Working along a lysine-bearing helix: an antibody design run, variant by variant

A lysine stands near the middle of this binding site, on a helix of the target, and five heavy-chain residues of the starting antibody touched it. The target is a DUF3168 domain-containing protein from Eubacteriales, and the binder is an antibody Fv, one heavy and one light variable domain. Every structure and every binding outcome here was calculated, and none was tested in a laboratory.

The target sequence: MDNQINDLIKRLRLSSTLGGIKFALAYPYSRRPCTLSSRVAVIVPESMELESIGVDCLDYAGKAAIGINLFSPYRLGSPSAFDTMQKIVEQAITPMVTKIYVSPLETDESTECYRLKAVLTFDVDLSKEEENE
The starting antibody, heavy then light: VH: EVQLVQSGAEVKKPGESLKISCKASGYRLSYYWRGWVRQMPGKGLEWMGIIGDDDTLIRYSPSFQGQVTISADKSISTAYLQWSSLKASDTAMYYCARATLLSFAMDYWGQGTLVTVSS VL: DIQMTQSPSSLSASVGDRVTITCQASQDTSGFLNWYQQKPGKAPKLLIYDADSLETGVPSRFSGSGSGTDFTLTISSLQPEDIATYYCQQDNSRPPFTFGQGTKVEIK

Structure prediction before any mutation:
Amino acid sequence: MDNQINDLIKRLRLSSTLGGIKFALAYPYSRRPCTLSSRVAVIVPESMELESIGVDCLDYAGKAAIGINLFSPYRLGSPSAFDTMQKIVEQAITPMVTKIYVSPLETDESTECYRLKAVLTFDVDLSKEEENE
Amino acid sequence: EVQLVQSGAEVKKPGESLKISCKASGYRLSYYWRGWVRQMPGKGLEWMGIIGDDDTLIRYSPSFQGQVTISADKSISTAYLQWSSLKASDTAMYYCARATLLSFAMDYWGQGTLVTVSS
Amino acid sequence: DIQMTQSPSSLSASVGDRVTITCQASQDTSGFLNWYQQKPGKAPKLLIYDADSLETGVPSRFSGSGSGTDFTLTISSLQPEDIATYYCQQDNSRPPFTFGQGTKVEIK
């Protein structure tokens, strides 16, 4: 999970279309200021559903999800929030991603931001993973 | 402990090639970037470019695009800075630094490699 | 590209003085600004990241402030070991992550 999140952040940070967005992790480096001066995308693990693929063996496979939580200040307007999320999703798509869900727009009074959430689902097979660090 | 160990000082002539190295240890490469920074004698710091843990993600400053090659060998945790044909104006100190994933802050620096190019 | 301009280019101050260095960006950096200290003959050292966050092991007399295009590094009480050149760096926009030209601090 961490490798997928780190690779996603690296791709987003080098994107020509996504300047001016601060990225954060849920733990331990996540920051949630009360009032935001810039757009922030918090990237977190969301879920993992695994099933055994063998009798009494330790082989597991299934689905995992990464969440991208965009906070976009009210002063930038709600169209900017949608445009930003669309660009994030476009950079996040890889052959491993099997499903993308984007939430309805919400407001967050504590940060004075619009919120959008994308959930990216991808296949995992722990029995075939060689780089576990 | 985090370390970035650079190759030793070089004295070269114009037109020669050169490849200098930066070996990282004490941390997991996937959580960071490595960057190269030039400092000409008596001058300030110049950001040259950045690389991930291998050659898949590289970005150059426009001033250095086409002038140098940045590369990495993940198997030995080593990043490289390379010239195909050195110029006298390449005389400088070259620093390798680790950049944080989220803010690109360069929190650990190598000792520097002095490159001197003279006729 | 975002250009970074530091002021002053050099200064002299007495031990115990409050020292202020400013950094101005050509475009809004959204608070993505780092400060470095470089002592003569040494590699740079990170002091401040994200405009106002103090790096581990850096003395509390150093502080950063500012947002948008205007940023300040403050040394509340200058010490002899603070003789160095100080650089700002923006890292908000796409590469390049440009440095300011530096500010040399000396003791009177």

Residues are numbered straight through each chain. Binder residues are labelled heavy or light, and unlabelled ones belong to the target. The lysine is K10. Around it on the helix lie D2, N6, D7, I9, R13 and L14, while G20, I21 and K22 form a neighboring edge. The starting heavy chain covered mostly the helix, and the light chain leaned toward that edge. Each variant below was compared with the incumbent, the best design up to that point.

The first variant combined three heavy-chain replacements: S30H in the first loop, and L101W and F104H in the third. S30 had made a backbone hydrogen bond to K10, L101 had packed against N6, I9 and K10, and F104 had rested on R13. The predicted verdict on S30H, L101W and F104H together was sharply reduced binding, so the incumbent stayed. The new contacts could not be modelled reliably. Tryptophan's extra bulk at 101 may have been hard to fit, though the three changes were not separated.

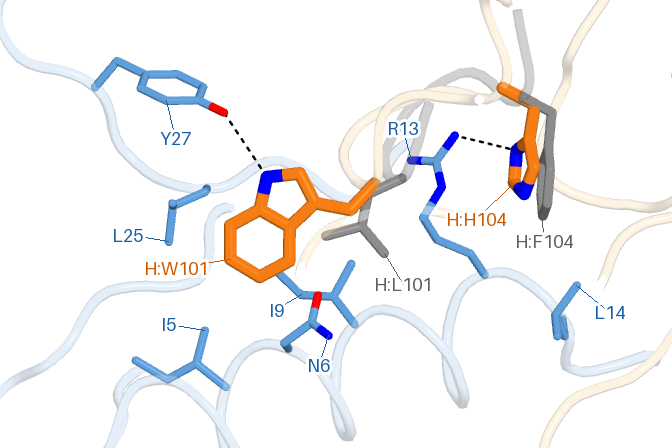
Heavy L101W and F104H near target residues N6, I9, R13 and L14, with old side chains in gray, new ones in orange and the target in blue. Here and below, any dashes link polar atoms that lie close in one sampled model; some don't hold up in repeat predictions, and the text doesn't count them.

Next came a single replacement in the second heavy loop, D53E. The aspartate had made only slight contact with K10. Variant D53E on the binder had a predicted affinity far below that of the incumbent, which was kept. No dependable arrangement emerged for the glutamate. Since the negative charge was preserved, the added length is the likelier problem, although so light a contact does not explain so large a loss.

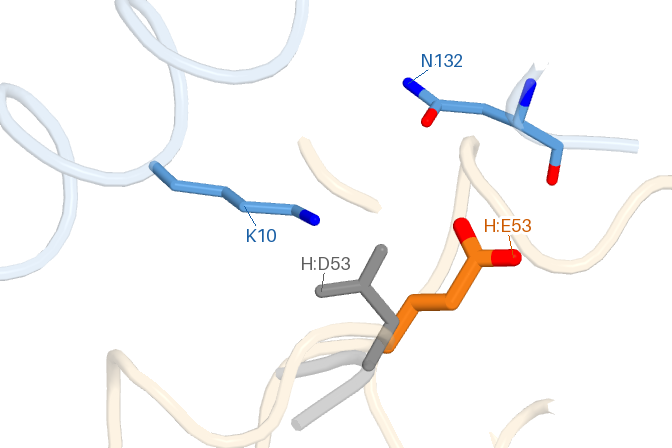
Heavy D53E beside target residues K10 and N132.

The same loop then took three replacements, G52T, L57F and R59F. G52 had grazed K10, L57 had packed on K10 and L14, and the side chain of R59 had hydrogen-bonded to the backbone of L14 while packing on that leucine. Following G52T, L57F and R59F, the binder was expected to hold the target far less tightly, and the incumbent remained. The model gave no trustworthy contacts for the new residues. Threonine adds a branched side chain where glycine had none, so crowding is one possibility.

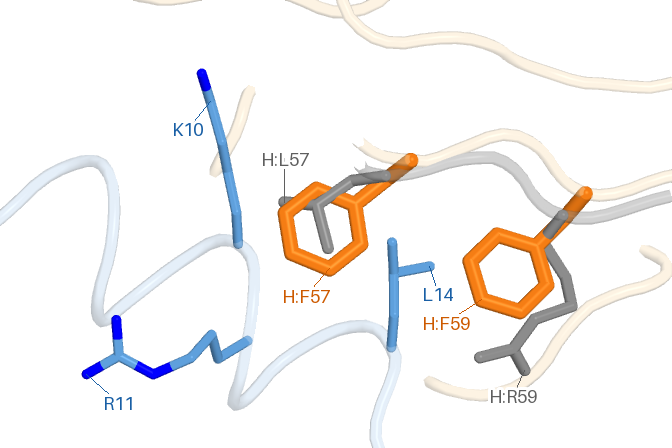
Heavy L57F and R59F with target residues K10, R11 and L14.

Heavy R28H changed the edge of the first loop, where the arginine had lightly touched E133. The sequence containing R28H was predicted to bind the target with about unchanged tightness, and it was not carried forward. H28 had no lasting contact with the target, and a backbone hydrogen bond between light N92 and G20 also disappeared. Histidine is usually neutral, so it probably lost the arginine's attraction to E133, but that attraction seems to have counted for little here.

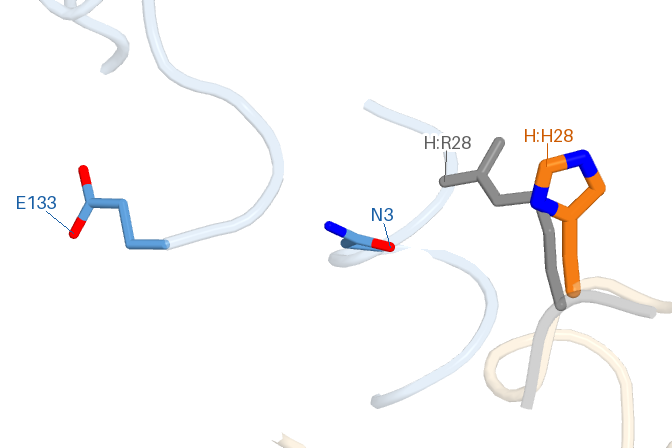
Heavy R28H near target residues N3 and E133.

Another variant joined heavy L101D to two light-chain replacements, S53Y and D91W. L101 had packed on N6, I9 and K10, S53 had no steady contact, and D91 had made a backbone hydrogen bond to R13. As far as binding the target goes, L101D, S53Y and D91W were jointly predicted to be strongly detrimental, leaving the incumbent in place. The resulting interface was too uncertain to read. A charged aspartate is poorly suited to packing against I9, which may be part of the answer.

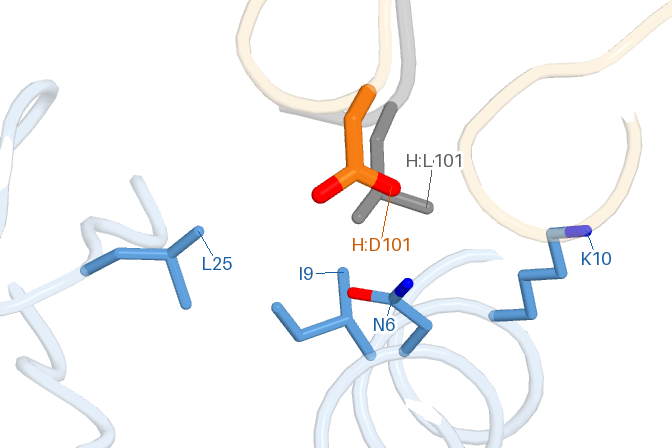
Heavy L101D laid onto the earlier design's pose, with target residues N6, I9, K10 and L25.

Heavy Y31F was then paired with light F32Y and D50R. Y31 had hydrogen-bonded to D2 and packed on D2 and N6, F32 had packed on I21 and K22, and D50 had brushed K22. The predicted verdict on Y31F, F32Y and D50R was reduced binding, and the incumbent held. Their new contacts were not resolved with confidence. D50R put a positive charge near the already positive K22, a plausible source of repulsion, but its share of the loss is unknown.

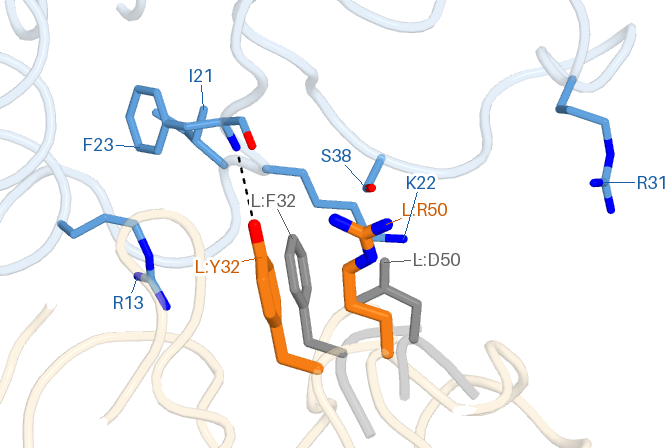
Light F32Y and D50R with target residues R13, I21, K22 and F23.

A further variant carried heavy R59K with light F32L and D50P. R59 had bonded to the backbone of L14 and packed on it, F32 had covered I21 and K22, and D50 had only skimmed K22. Variant R59K, F32L and D50P on the binder had a predicted affinity roughly matched to the incumbent, which was retained. K59 still packed on L14, but L32 and P50 made no steady contact. Heavy L102 gained packing on L25, which may have offset those losses.

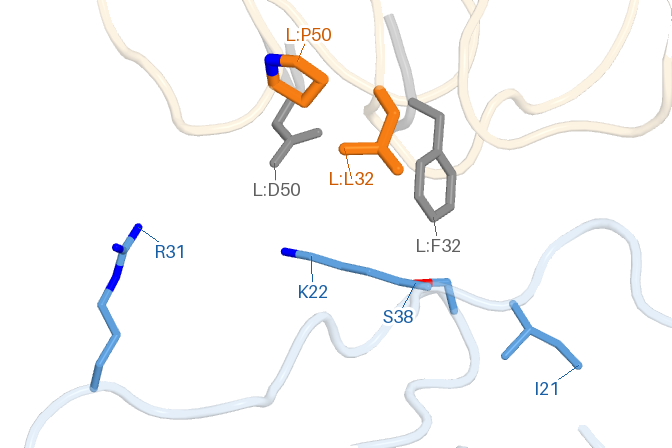
Light F32L and D50P near target residues I21, K22, R31 and S38.

Heavy Y31V tested the first loop on its own. The tyrosine's side chain had hydrogen-bonded to D2, and its ring had packed on D2 and N6. Following Y31V, the binder was expected to grip the target far less tightly, so the incumbent was unchanged. V31 could not be placed reliably. Valine has neither an aromatic ring nor a hydroxyl, so it could replace neither part of the tyrosine's role.

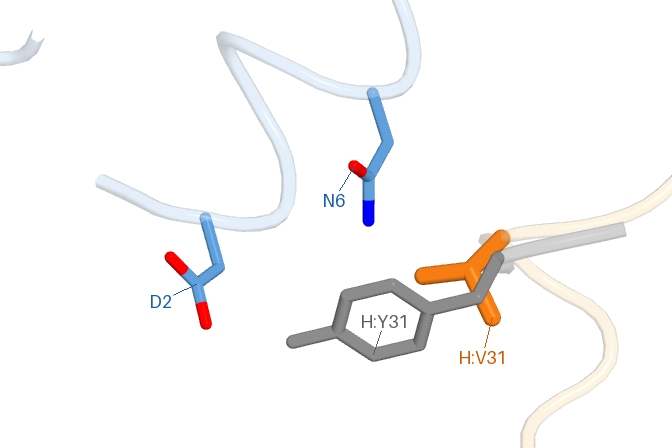
Heavy Y31V beside target residues D2 and N6.

The next combination was heavy D53W, heavy L102F and light S30L. D53 had lightly touched K10, L102 had packed on I9, F23 and A24, and light S30 had grazed G20 and S38. The sequence containing D53W, L102F and S30L was predicted to bind the target much more loosely, and none of the three was kept. The modelled contacts were again unreliable. Phenylalanine is larger than leucine and may have crowded the greasy patch at 102, but the grouping hides which change mattered.

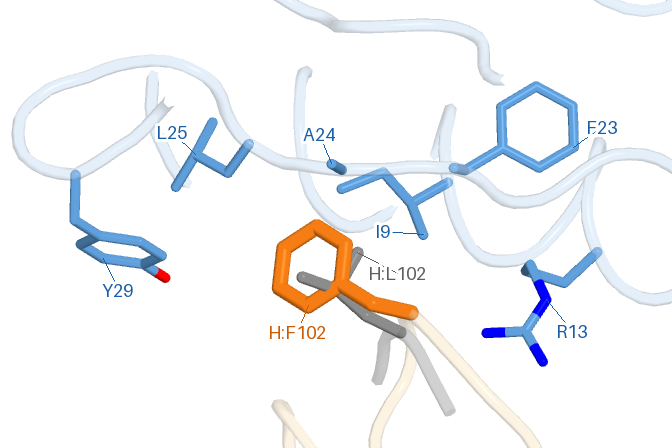
Heavy L102F among target residues I9, F23, A24 and L25.

Heavy L57H was combined with light S30Y and F32W. L57 had packed on K10 and L14, light S30 had grazed G20 and S38, and F32 had lain against I21 and K22. As far as binding the target goes, L57H, S30Y and F32W were together predicted to be beneficial, and all three were carried into a new incumbent. H57 hydrogen-bonded to D7 and packed on K10, Y30 packed on G20, and W32 covered G20, I21 and K22. Heavy L102 also reached L25. Backbone hydrogen bonds from heavy S30 and Y32 to K10, and between light N92 and G20, were lost. The broader aromatic surface on the light chain may have outweighed them.

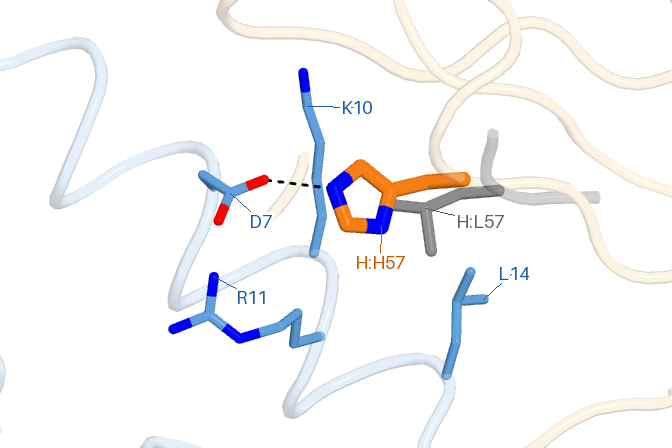
Heavy L57H with target residues D7, K10, R11 and L14.

On that design, heavy S30Y and S103Y were joined by light S93T. Heavy S30 now made a backbone hydrogen bond to N6, S103 just touched R13, and the side chain of light S93 hydrogen-bonded to the backbones of L18 and G20. The predicted verdict on S30Y, S103Y and S93T was sharply reduced binding, and the incumbent stood. No firm contacts could be assigned. The two tyrosines are much bulkier than the serines they replaced, so crowding is a reasonable guess.

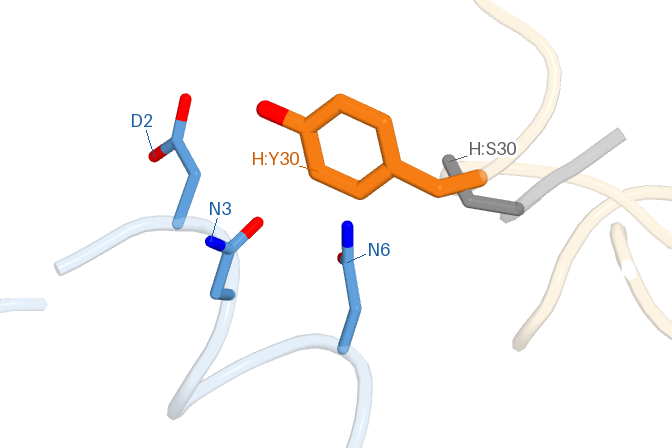
Heavy S30Y near target residues D2, N3 and N6.

Light D50W followed alone, at a position where the aspartate now formed a salt bridge with K22. Variant D50W on the binder had a lower predicted affinity than the incumbent, which was kept. W50 packed on K22, and heavy F104 gained L14. However, heavy R59 and light R94 lost their hydrogen bonds to the backbones of L14 and S16, and heavy L102 no longer packed on L25. Exchanging a charge pair for an uncharged ring was probably a poor trade beside this lysine.

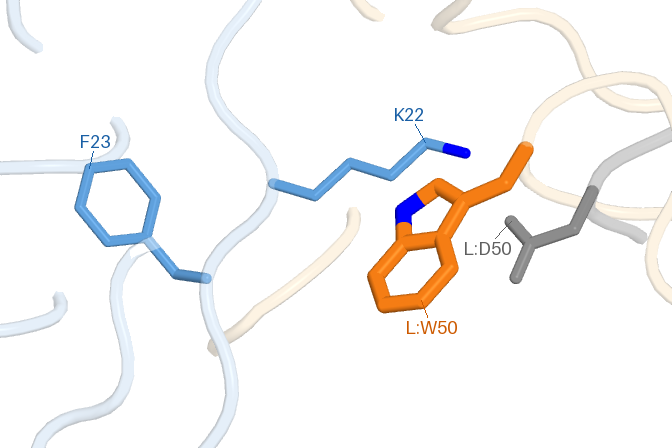
Light D50W with target residues K22 and F23.

Heavy S103Y returned with light S93M and P95Y. S103 had barely met R13, light S93 had bonded to the backbones of L18 and G20, and P95 had packed on L14. Following S103Y, S93M and P95Y, the binder was expected to hold the target less tightly, and the incumbent stayed. Y103 still only brushed R13, M93 packed on L12, R13 and F23, and Y95 made slight contact with L14. Heavy S30 regained its backbone hydrogen bond to K10 and H57 packed on L14, but heavy Y31 lost N6 and light R94 lost both its bond and its packing at S16. Methionine cannot replace serine's side-chain hydrogen bonds, which may have contributed.

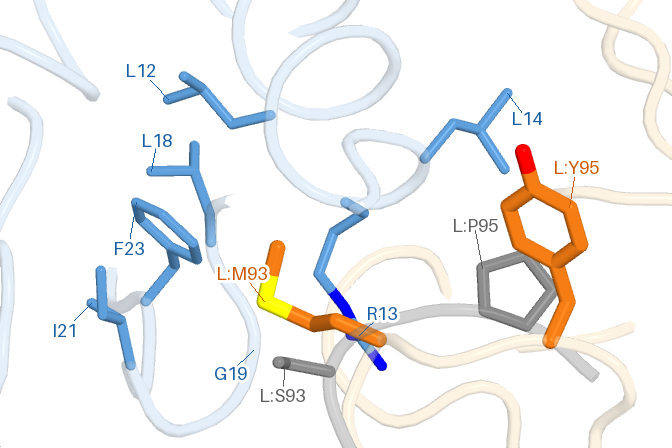
Light S93M and P95Y with target residues L12, R13, L14 and F23.

Heavy F104V was a single replacement in the third loop, where the phenylalanine had packed on R13. The sequence containing F104V was predicted to bind the target more tightly, and the valine was carried forward in a new incumbent. V104 only touched R13 lightly, while light D91 gained a salt bridge with that arginine. The smaller side chain may have left room for this charge pairing.

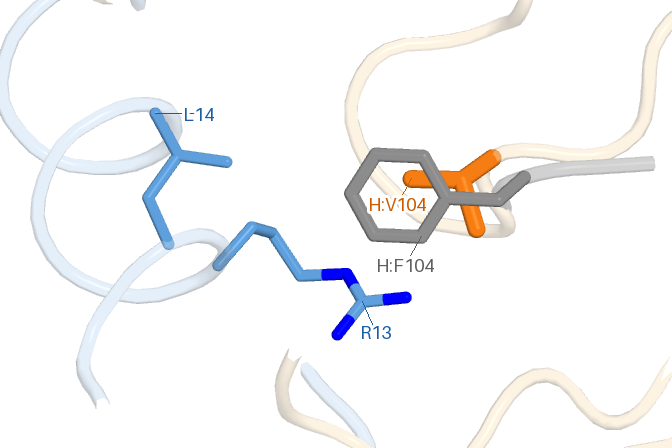
Heavy F104V beside target residues R13 and L14.

Light R94A removed a long, charged side chain that had packed on S16. As far as binding the target goes, R94A was predicted to be about neutral, and the incumbent kept its arginine. A94 made only faint contacts with R13, S15, S16 and G19. Light N92 gained a side-chain hydrogen bond to the backbone of G20, which may have made up for the lost packing.

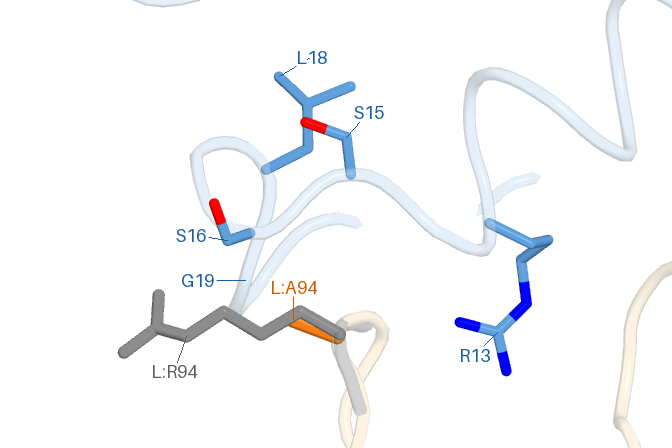
Light R94A with target residues R13, S15, S16 and G19.

Three heavy-chain replacements came next: W33F, I58K and S103T. W33 had packed on K10 and L14, I58 had just touched L14, and S103 had just touched R13. The predicted verdict on W33F, I58K and S103T was improved binding, and all three entered a new incumbent. F33 packed on R13 as well as K10 and L14, while K58 and T103 kept their slight contacts. Heavy I50 gained packing on L14, heavy L101 a backbone hydrogen bond to R13, and light W32 packing on G20. The smaller ring at 33 may have allowed a closer fit, but its effect was not isolated.

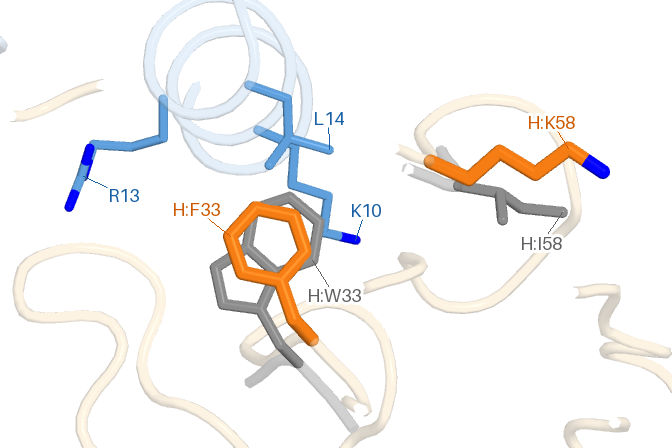
Heavy W33F and I58K near target residues K10, R13 and L14.

Heavy Y31D was grouped with light T29V and W32D. Y31 had hydrogen-bonded to D2 and packed on D2 and N6, T29 had no steady contact, and W32 had packed on G20, I21 and K22. Variant Y31D, T29V and W32D on the binder had a lower predicted affinity than the incumbent, which remained in place. D31 hydrogen-bonded to N6, D32 formed a salt bridge with K22, and V29 stayed out of contact. Light D91 exchanged its salt bridge with R13 for a backbone hydrogen bond, heavy L101 lost its own bond to R13, and light R94 no longer packed on G19. The new polar contacts apparently did not repay the loss of two aromatic rings.

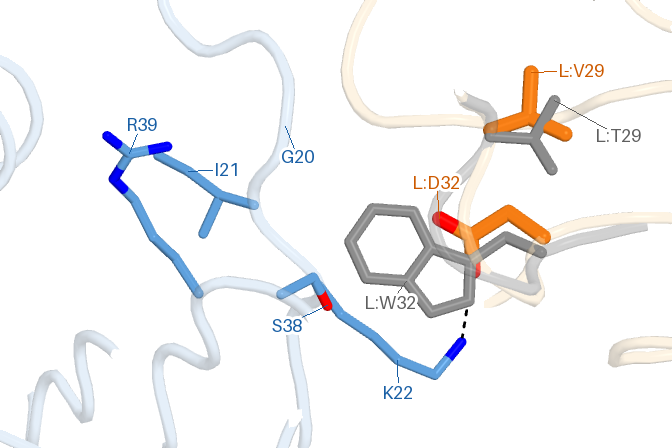
Light W32D and T29V with target residues G20, I21, K22 and S38.

The best design overall was therefore the one carrying heavy W33F, L57H, I58K, S103T and F104V with light S30Y and F32W. It was predicted to bind far better than the starting antibody, with moderate confidence in its interface.

The best design, heavy then light: VH: EVQLVQSGAEVKKPGESLKISCKASGYRLSYYFRGWVRQMPGKGLEWMGIIGDDDTHKRYSPSFQGQVTISADKSISTAYLQWSSLKASDTAMYYCARATLLTVAMDYWGQGTLVTVSS VL: DIQMTQSPSSLSASVGDRVTITCQASQDTYGWLNWYQQKPGKAPKLLIYDADSLETGVPSRFSGSGSGTDFTLTISSLQPEDIATYYCQQDNSRPPFTFGQGTKVEIK

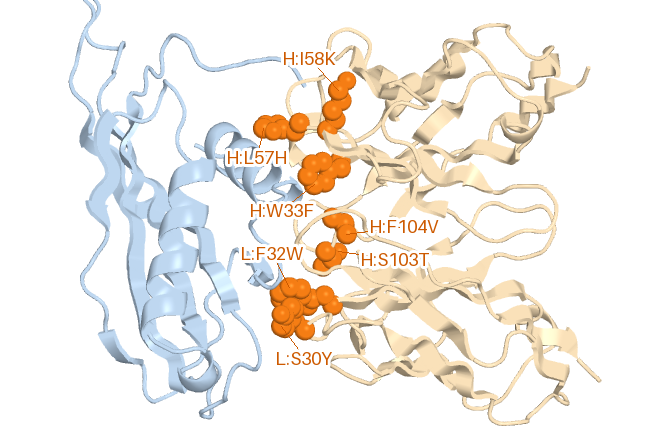
The whole final complex, with the target in pale blue, the binder in pale orange and the side chains that differ from the start as orange spheres.

On the helix, the predictions favor a tyrosine at heavy 31, where it meets D2 and N6. Valine alone was costly there, and phenylalanine and aspartate appeared only in losing groups. Heavy 53 favors aspartate, which pairs with K10 in the final model, and even glutamate was predicted to be much worse. Heavy 57 suits a histidine that can reach D7, and heavy 33 a phenylalanine over K10, R13 and L14, though both arrived in groups. Leucines at heavy 101 and 102 suit the greasy ground around I9, F23 and A24, and larger or charged substitutes there were seen only in losing combinations.

R13 seems to want a negative partner, light D91, and a small neighbor at heavy 104, where valine helped on its own. Along the G20 to K22 edge, the predictions favor broad aromatics at light 30 and 32, again with shared credit, and an acid at light 50 facing K22. That acid mattered in the improved design, yet proline was tolerated in a group on the starting one. A small polar residue at light 93 can bond to the target's backbone. Heavy 28 and light 94 looked forgiving. What to avoid is extra bulk in tight spots, positive charge beside K22, and giving up aromatic packing for a lone charge.